# Substitutions in a minibinder against a bacterial PilT protein domain protein

Target, a bacterial PilT protein domain protein: MLVLDAGAFLAVERGDRSVVALVKRERLAGRPPVTHGGVVAQVWRGGRGRQAGVAHLLAGVTVTPLTDALGRRAGMLLARSGQSDAIDAAVVCLAADGDDILTSDPDDLHMLAQVASIHVELIPV

Starting binder: GMRETIDELEEIFLALVERYFDNPLFDEAYALFERVESALDNGDEAAVRRYAAQGKAVFAEVVAR

In silico complex, binder last:
């Protein structure tokens, strides 16, 4: 399964056409990519102007609620890793072994994934 | 004006993107939308008009199908 952080959305905003192509491929395979509401809060500013790309990508992905359960898992990951970015921690918590994370900060998410003891591929954007 | 034409194209795009995300013609419409924005940044008014007209036509075809 493909998980997206804010960097994936910003890459599309910059004109990177490969992100939408990857999303389409995963949807055809029956695995719509996922993100969470915190990522949406980082990137959404109403959809007007330069945000057509963000709106485009959001239409192709499943936005998971940032629930109490997900928030507690993310908080535990922050405590164990000494990191402070709750939105990134929640992104990592969405992933399972064998998933891919599309990110502009692969080193940061790699550290979080190591602490979480999951094996993910970090695809840089 | 040109800004009003671009705003109209944007409104159409936003209204259709969720329903037609998997439609290959929609990808073509999105590419034309990107060209309109690029042409506007370069001050190329003739290109803005041309790509906007093409984009609206493709969106109409998407909806008709």
């Amino acid at each position: 399964m493909l998980v997206l952080d804010a960097g994936a959305f910003l890459a599309v905003e910059r004109g990177d056409r490969s992100v939408v192509a990857l999303v389409k491929r995963e949807r055809l395979a029956g695995r719509p990519p996922v993100t969470h509401g915190g990522v949406v809060a980082q990137v959404w500013r109403g959809g007007r102007g330069r945000q057509a790309g963000v709106a485009h990508l959001l239409a192709g992905v499943t936005v998971t609620p940032l629930t109490d359960a997900l928030g507690r898992r993310a908080g535990m990951l922050l405590a164990r890793s000494g990191q402070s970015d709750a939105i990134d921690a929640a992104v990592v918590c969405l992933a399972a072994d064998g998933d891919d994370i599309l990110t502009s900060d692969p080193d940061d998410l790699h550290m979080l994934a190591q602490v979480a003891s999951i094996h993910v591929e970090l695809i840089p954007v | 004006g040109m800004r009003e034409t671009i705003d109209e194209l944007e409104e159409i795009f936003l209204a259709l993107v969720e329903r037609y995300f998997d439609n290959p013609l929609f990808d073509e419409a999105y590419a034309l939308f990107e060209r309109v924005e690029s042409a506007l940044d370069n001050g190329d008014e003739a290109a803005v008009r041309r790509y906007a007209a093409q984009g609206k036509a493709v969106f109409a075809e998407v909806v008709a199908r």

Every structure and outcome here is a computed prediction, and none has been checked by experiment.

## Trial 1: F21E

The binder's loop residue Phe21 lies against target Val23, Lys24, Arg27, His56, Ala59 and Gly60, and its backbone hydrogen-bonds to Lys24. With F21E the modelled interface deteriorates, so the starting design remains the incumbent. The variant cannot be placed reliably on the target, probably because a charged carboxylate is a poor replacement for a ring covering largely nonpolar surface.

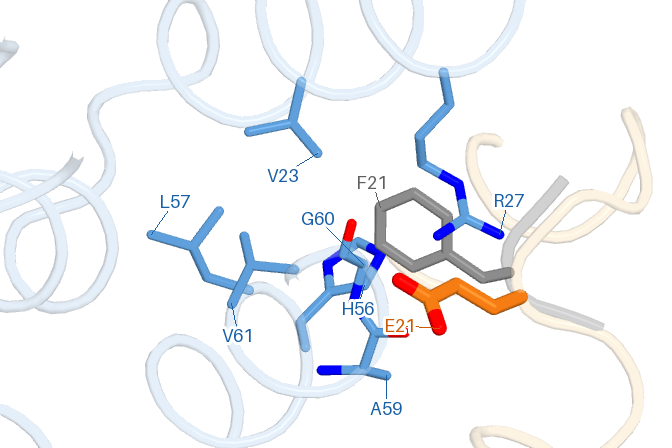
F21E laid onto the earlier pose, with the old side chain gray, the new one orange and target residues, including Val23, Arg27 and His56, blue. The close-ups each come from a single predicted structure, whose polar contacts are dashed; a bond that most other predictions lack is treated as absent in the text.

## Trial 2: Y30F

Y30F removes the hydroxyl from Tyr30 in binder helix 2, which touches target Ala52, Gly53 and His56. The variant scores about level with the incumbent and is not kept. Phe30 meets the same residues, suggesting that the ring makes the contact and the hydroxyl adds little.

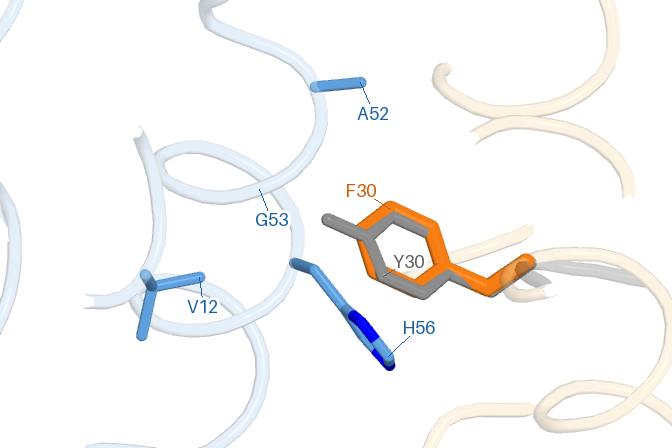
Y30F beside target Ala52, Gly53 and His56.

## Trial 3: I6L+L40Y

Neither Ile6 in binder helix 1 nor Leu40 in helix 2 has a consistent target contact. I6L+L40Y is computed to be favorable and becomes the incumbent.

Both new side chains graze target Arg50, and binder Glu37 now rests against that arginine in a salt bridge. The binder loses Asp7's salt bridge to target Arg48, Glu10's hydrogen bond to the target Gly49 backbone and Tyr30's contact with target Gly53. Better enclosure of Arg50 may outweigh these losses, though neither substitution can be credited alone.

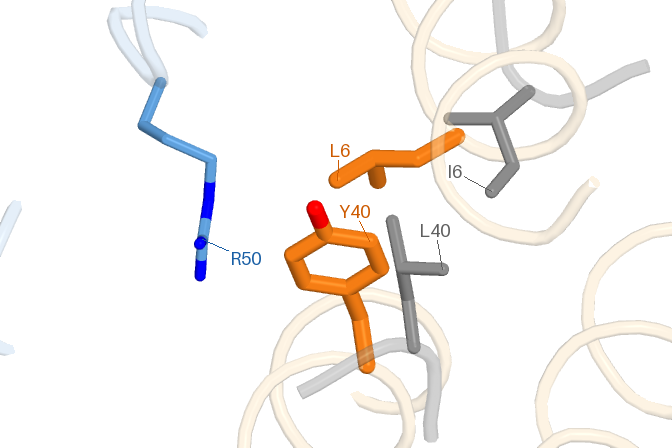
I6L+L40Y with target Arg50.

## Trial 4: R65Q

R65Q changes the binder's last residue, an arginine with no lasting target contact. The modelled interaction gets stronger, and the substitution is carried forward. Gln65 also stays off the target, while binder Glu37 loses its close packing against target Arg50 but keeps the salt bridge. The contacts do not explain the gain, although shedding a positive charge might suit this arginine-rich site.

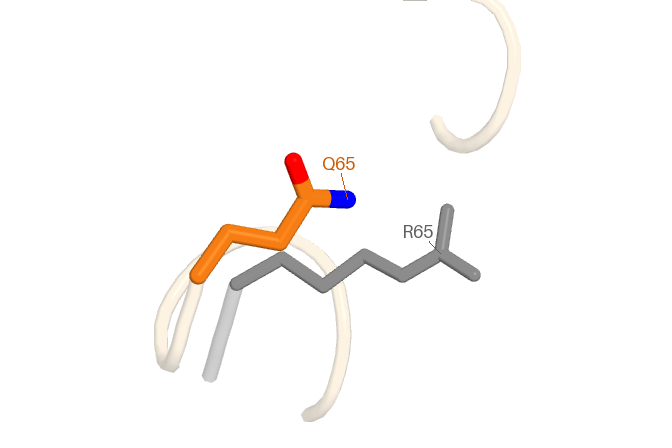
R65Q, with no target residue near enough to draw.

## Trial 5: E34Y

In the incumbent, Glu34 of binder helix 2 forms a salt bridge with target Arg17. E34Y scores below the incumbent and is dropped. Tyr34 leans on target Gly15 instead, and binder Asp27 and Glu37 settle against target Lys24 and Arg50, respectively. The added packing apparently fails to repay the lost charge pair.

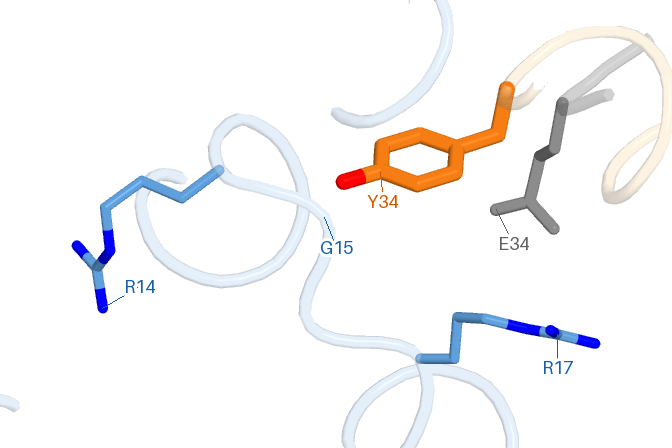
E34Y near target Arg14, Gly15 and Arg17.

## Trial 6: F21H+Y30K

F21H+Y30K replaces two binder aromatics: Phe21, seated among target Val20, Val23, Lys24, Arg27, His56, Ala59 and Gly60, and Tyr30, which touches target His56. The modelled interface deteriorates sharply, and the incumbent stands. No dependable binding arrangement emerges. Making both positions more polar probably removes important hydrophobic contact, in line with F21E, but the two effects cannot be separated.

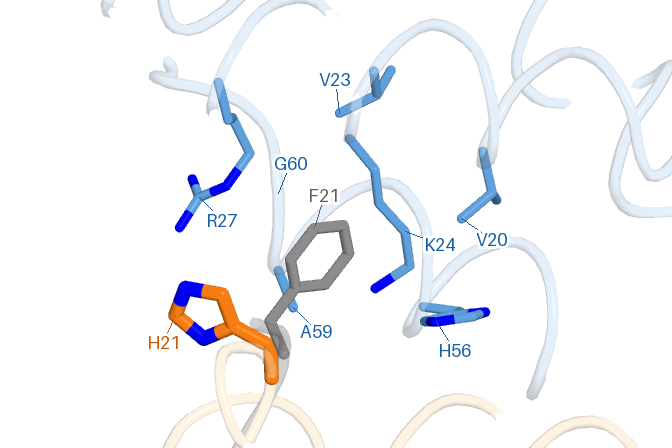
F21H laid onto the earlier pose, among target residues including Val20, Val23, Lys24, Arg27 and His56.

## Trial 7: A60K

Ala60 in binder helix 3 does not engage the target. A60K leaves the modelled interaction essentially unchanged and is not adopted. Lys60 finds no partner either, although binder Glu37 regains its packing against target Arg50. The position seems tolerant because it lies outside the interface.

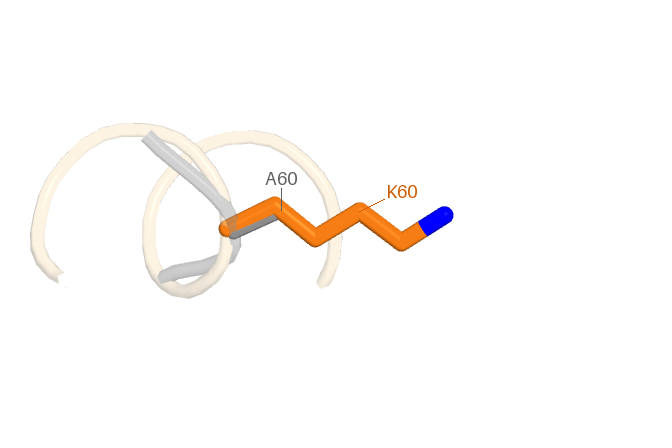
A60K, with no target residue within drawing range.

## Trial 8: D27Q

D27Q puts a neutral amide in place of binder Asp27, the helix 2 residue salt-bridged to target Lys24. The substitution is computed to be unfavorable and is set aside. Gln27 lies against Lys24 and hydrogen-bonds to it and to target His56, while binder Glu10 gains contact with target Ala52. However, the backbone hydrogen bond from binder Phe21 to Lys24 disappears. The neutral contacts seem worth less than that bond and the salt bridge together.

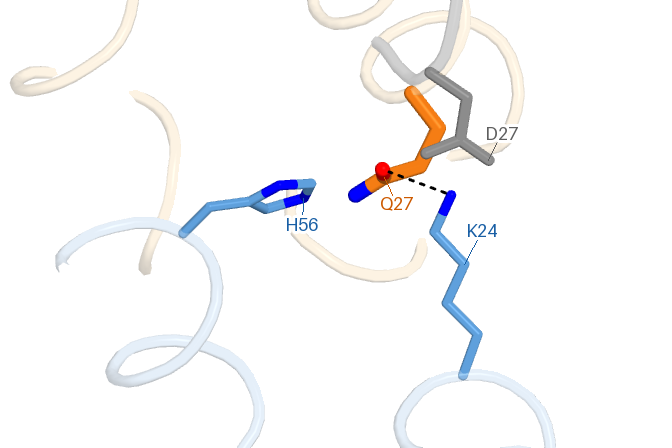
D27Q with target Lys24 and His56.

## Trial 9: R49K

Binder Arg49, in helix 3, has no regular partner on the target. R49K scores about the same as the incumbent, which stays. No contacts change, as might be expected when charge is conserved away from the binding face.

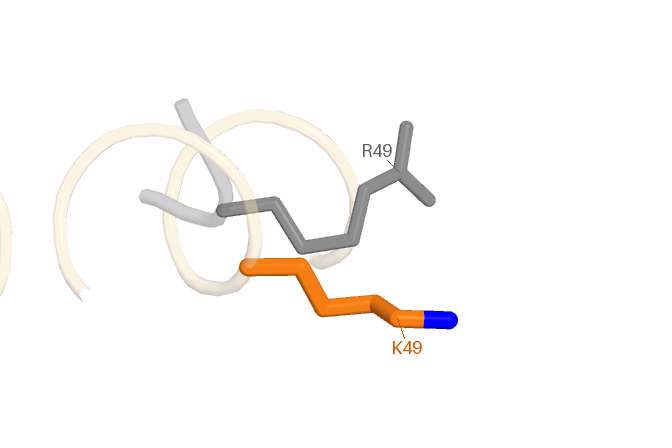
R49K, with no target residue close enough to show.

## Trial 10: E37Y+D41W

Glu37 and Asp41, a turn apart in binder helix 2, both form salt bridges with target Arg50. With E37Y+D41W the modelled interaction gets much weaker, and the pair is discarded.

Tyr37 rests against target Gly49 and Arg50, while Trp41 only brushes Arg50. Binder Glu10 gains packing and a salt bridge with target Arg48, plus a hydrogen bond to the Gly49 backbone. Arg50 appears to need at least one acidic partner here, and the aromatic rings do not make up for losing both.

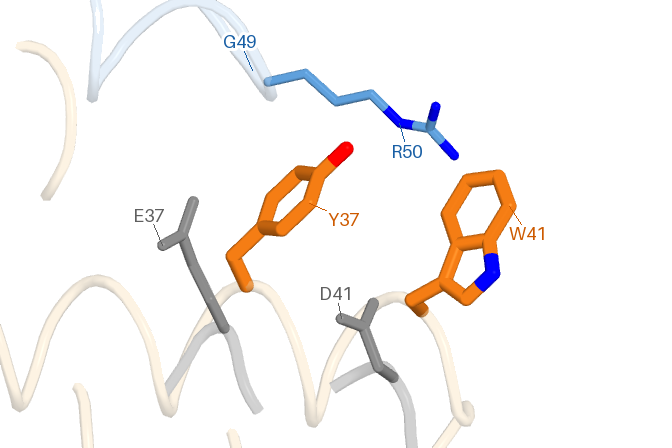
E37Y+D41W beside target Gly49 and Arg50.

## Trial 11: Y30H

Y30H exchanges binder Tyr30, which leans on target His56, for a smaller, more polar ring. The variant scores far below the incumbent and is not kept. His30 still touches His56, but binder Glu37 loses its salt bridge to target Arg50. Since phenylalanine is tolerated in the starting design, this position probably favors a larger, more hydrophobic ring than histidine offers.

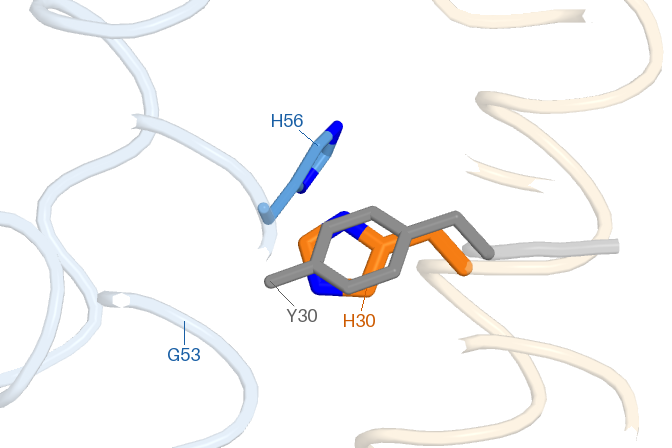
Y30H next to target Gly53 and His56.

## Trial 12: F13Y

F13Y adds a hydroxyl to Phe13 in binder helix 1, which contacts target Ala52 and His56. This is computed to be strongly unfavorable, so the incumbent holds. Tyr13 keeps both contacts and hydrogen-bonds to His56, yet binder Phe21 loses touch with target Val23. The extra bulk may crowd the interface and disturb the seating of Phe21, costing more than the hydrogen bond returns.

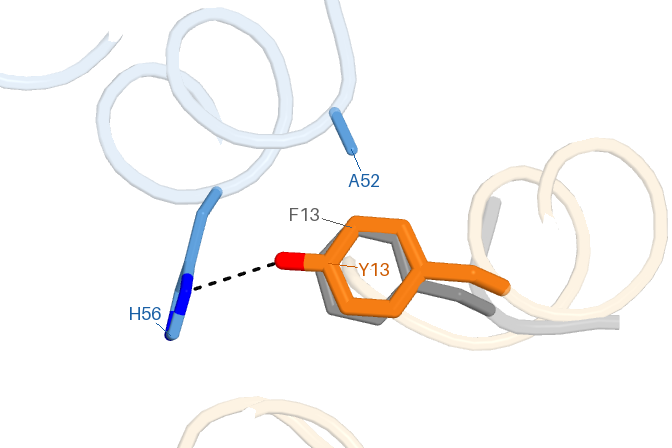
F13Y with target Ala52 and His56.

## Trial 13: D27E+E34D

Binder Asp27 pairs with target Lys24, and binder Glu34 with target Arg17. D27E+E34D lengthens the first acid and shortens the second. The modelled interface deteriorates greatly, and neither change is retained.

Glu27 bridges both Lys24 and Arg17, Asp34 still pairs with Arg17, and binder Tyr30 gains contact with target Ala52 and Gly53. These contacts do not account for the decline. Altered reach may strain the charge pairs, but either substitution could be responsible.

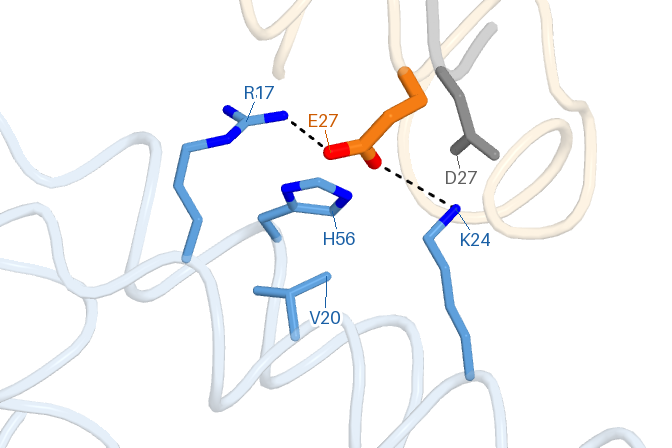
D27E among target Arg17, Val20, Lys24 and His56.

## Trial 14: V17P

Val17 in binder helix 1 sits against target His56 and Ala59. V17P makes the modelled interaction far weaker and is dropped. Pro17 has no stable hold on the target, and the interface rearranges: binder Glu10 hydrogen-bonds to the backbone of target Gln51 and Ala52, binder Leu14 meets target Trp44, and binder Glu37 loses its salt bridge to target Arg50. Proline lacks a backbone amide hydrogen, so it probably distorts the helix as well as giving up valine's fit.

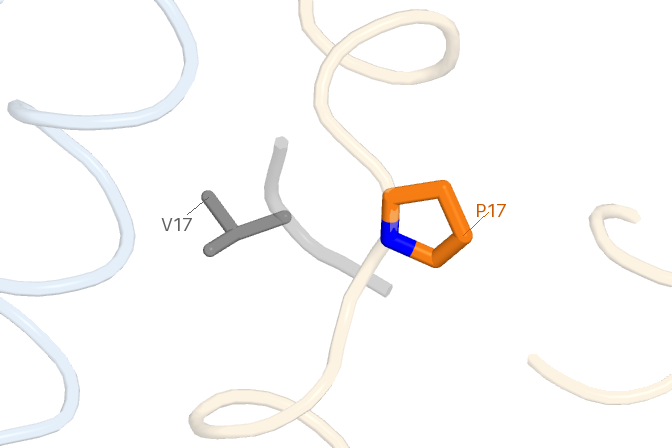
V17P, with the old binder laid onto the new pose and no target residue near enough to draw.

## Trial 15: V17Y

V17Y places a large aromatic where binder Val17 meets target His56 and Ala59. The variant scores far below the incumbent, which is retained. The model cannot settle on a trustworthy complex. Tyrosine is likely too large for the space, and together with V17P this suggests a need for a compact nonpolar residue on an intact helix.

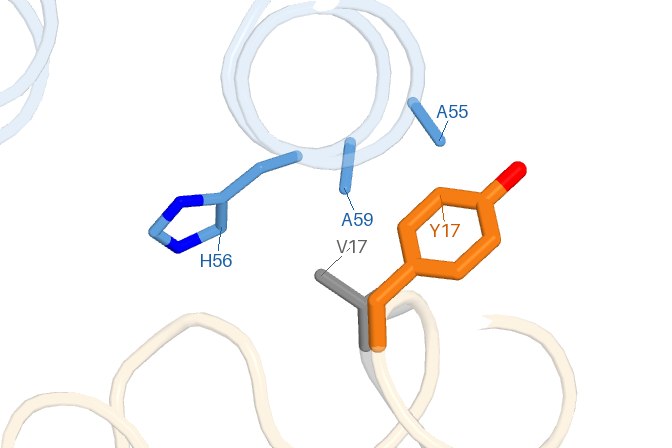
V17Y near target Ala55, His56 and Ala59.

## Trial 16: F13V

F13V trims binder Phe13, whose ring lies against target Ala52 and His56, to a small branched side chain. The modelled interface improves greatly, and the variant becomes the incumbent.

Val13 only skims Ala52, but binder Leu6 and Glu10 now press against target Arg50, and binder Glu11 forms a salt bridge with target Arg48. Less bulk may let helix 1 settle against this target loop. That reading also fits F13Y, where enlarging the side chain has the opposite effect.

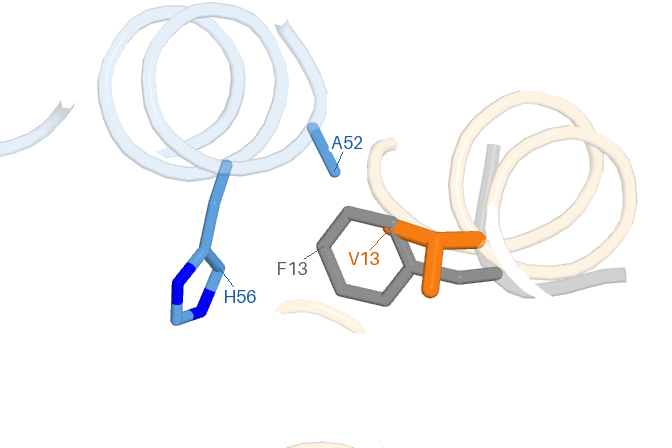
F13V with target Ala52 and His56.

## Trial 17: Y40D

Y40D introduces an acid at Tyr40 in binder helix 2, which makes glancing contact with target Arg50. The substitution is computed to be unfavorable and is not kept, even though Asp40 forms a salt bridge with Arg50. Binder Glu37 and Asp41 already pair with that arginine, so another carboxylate may add more repulsion and desolvation cost than attraction.

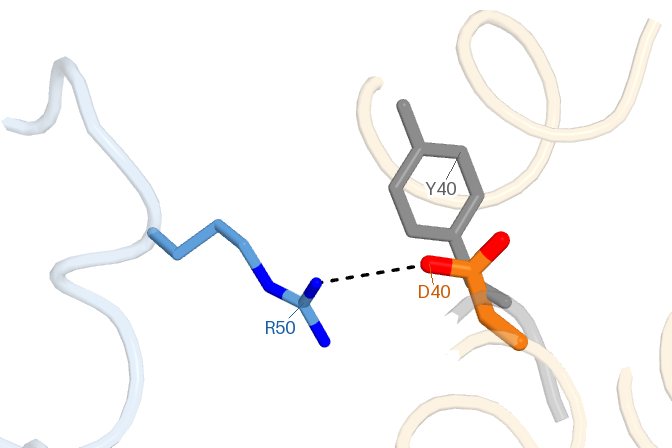
Y40D beside target Arg50.

## The final design and what the predictions favor

The best design of the series is the incumbent from trial 16, carrying I6L+F13V+L40Y+R65Q. It scores far above the start, and its interface is predicted with confidence.

Final binder: GMRETLDELEEIVLALVERYFDNPLFDEAYALFERVESAYDNGDEAAVRRYAAQGKAVFAEVVAQ

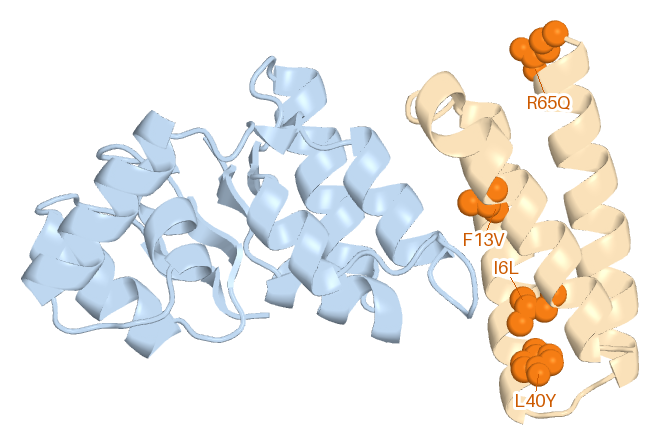
The whole final complex, with the target pale blue, the binder pale orange and the side chains that differ from the start as orange spheres.

The predictions favor a closely fitted nonpolar center. Binder Phe21 spans target Val20, Lys24, Arg27, His56, Ala59 and Gly60, while the compact binder Val17 fits against target Ala55, His56 and Ala59. Binder position 30 suits tyrosine or phenylalanine beside target His56, and position 13 does much better with valine than with either of those rings. Binder Leu14 and Phe33 touch target Gly47 and Ala52, respectively, but no trial varies them.

Around that center, the model favors binder acids facing the target's basic residues: Glu11 with Arg48, Asp22 with Arg27, Asp27 with Lys24, Glu34 with Arg17, and Glu37 and Asp41 with Arg50. The first two pairs appear in the predicted structure without being probed by substitution.

By these predictions, the changes to avoid are polar replacements for the rings at binder positions 21 and 30, added bulk at 13 or 17, proline at 17, removal of the helix 2 acids that pair with the target, swapping the acids at 27 and 34, and an extra acid at 40. A new hydrogen bond or salt bridge is not enough in itself to improve the modelled interface.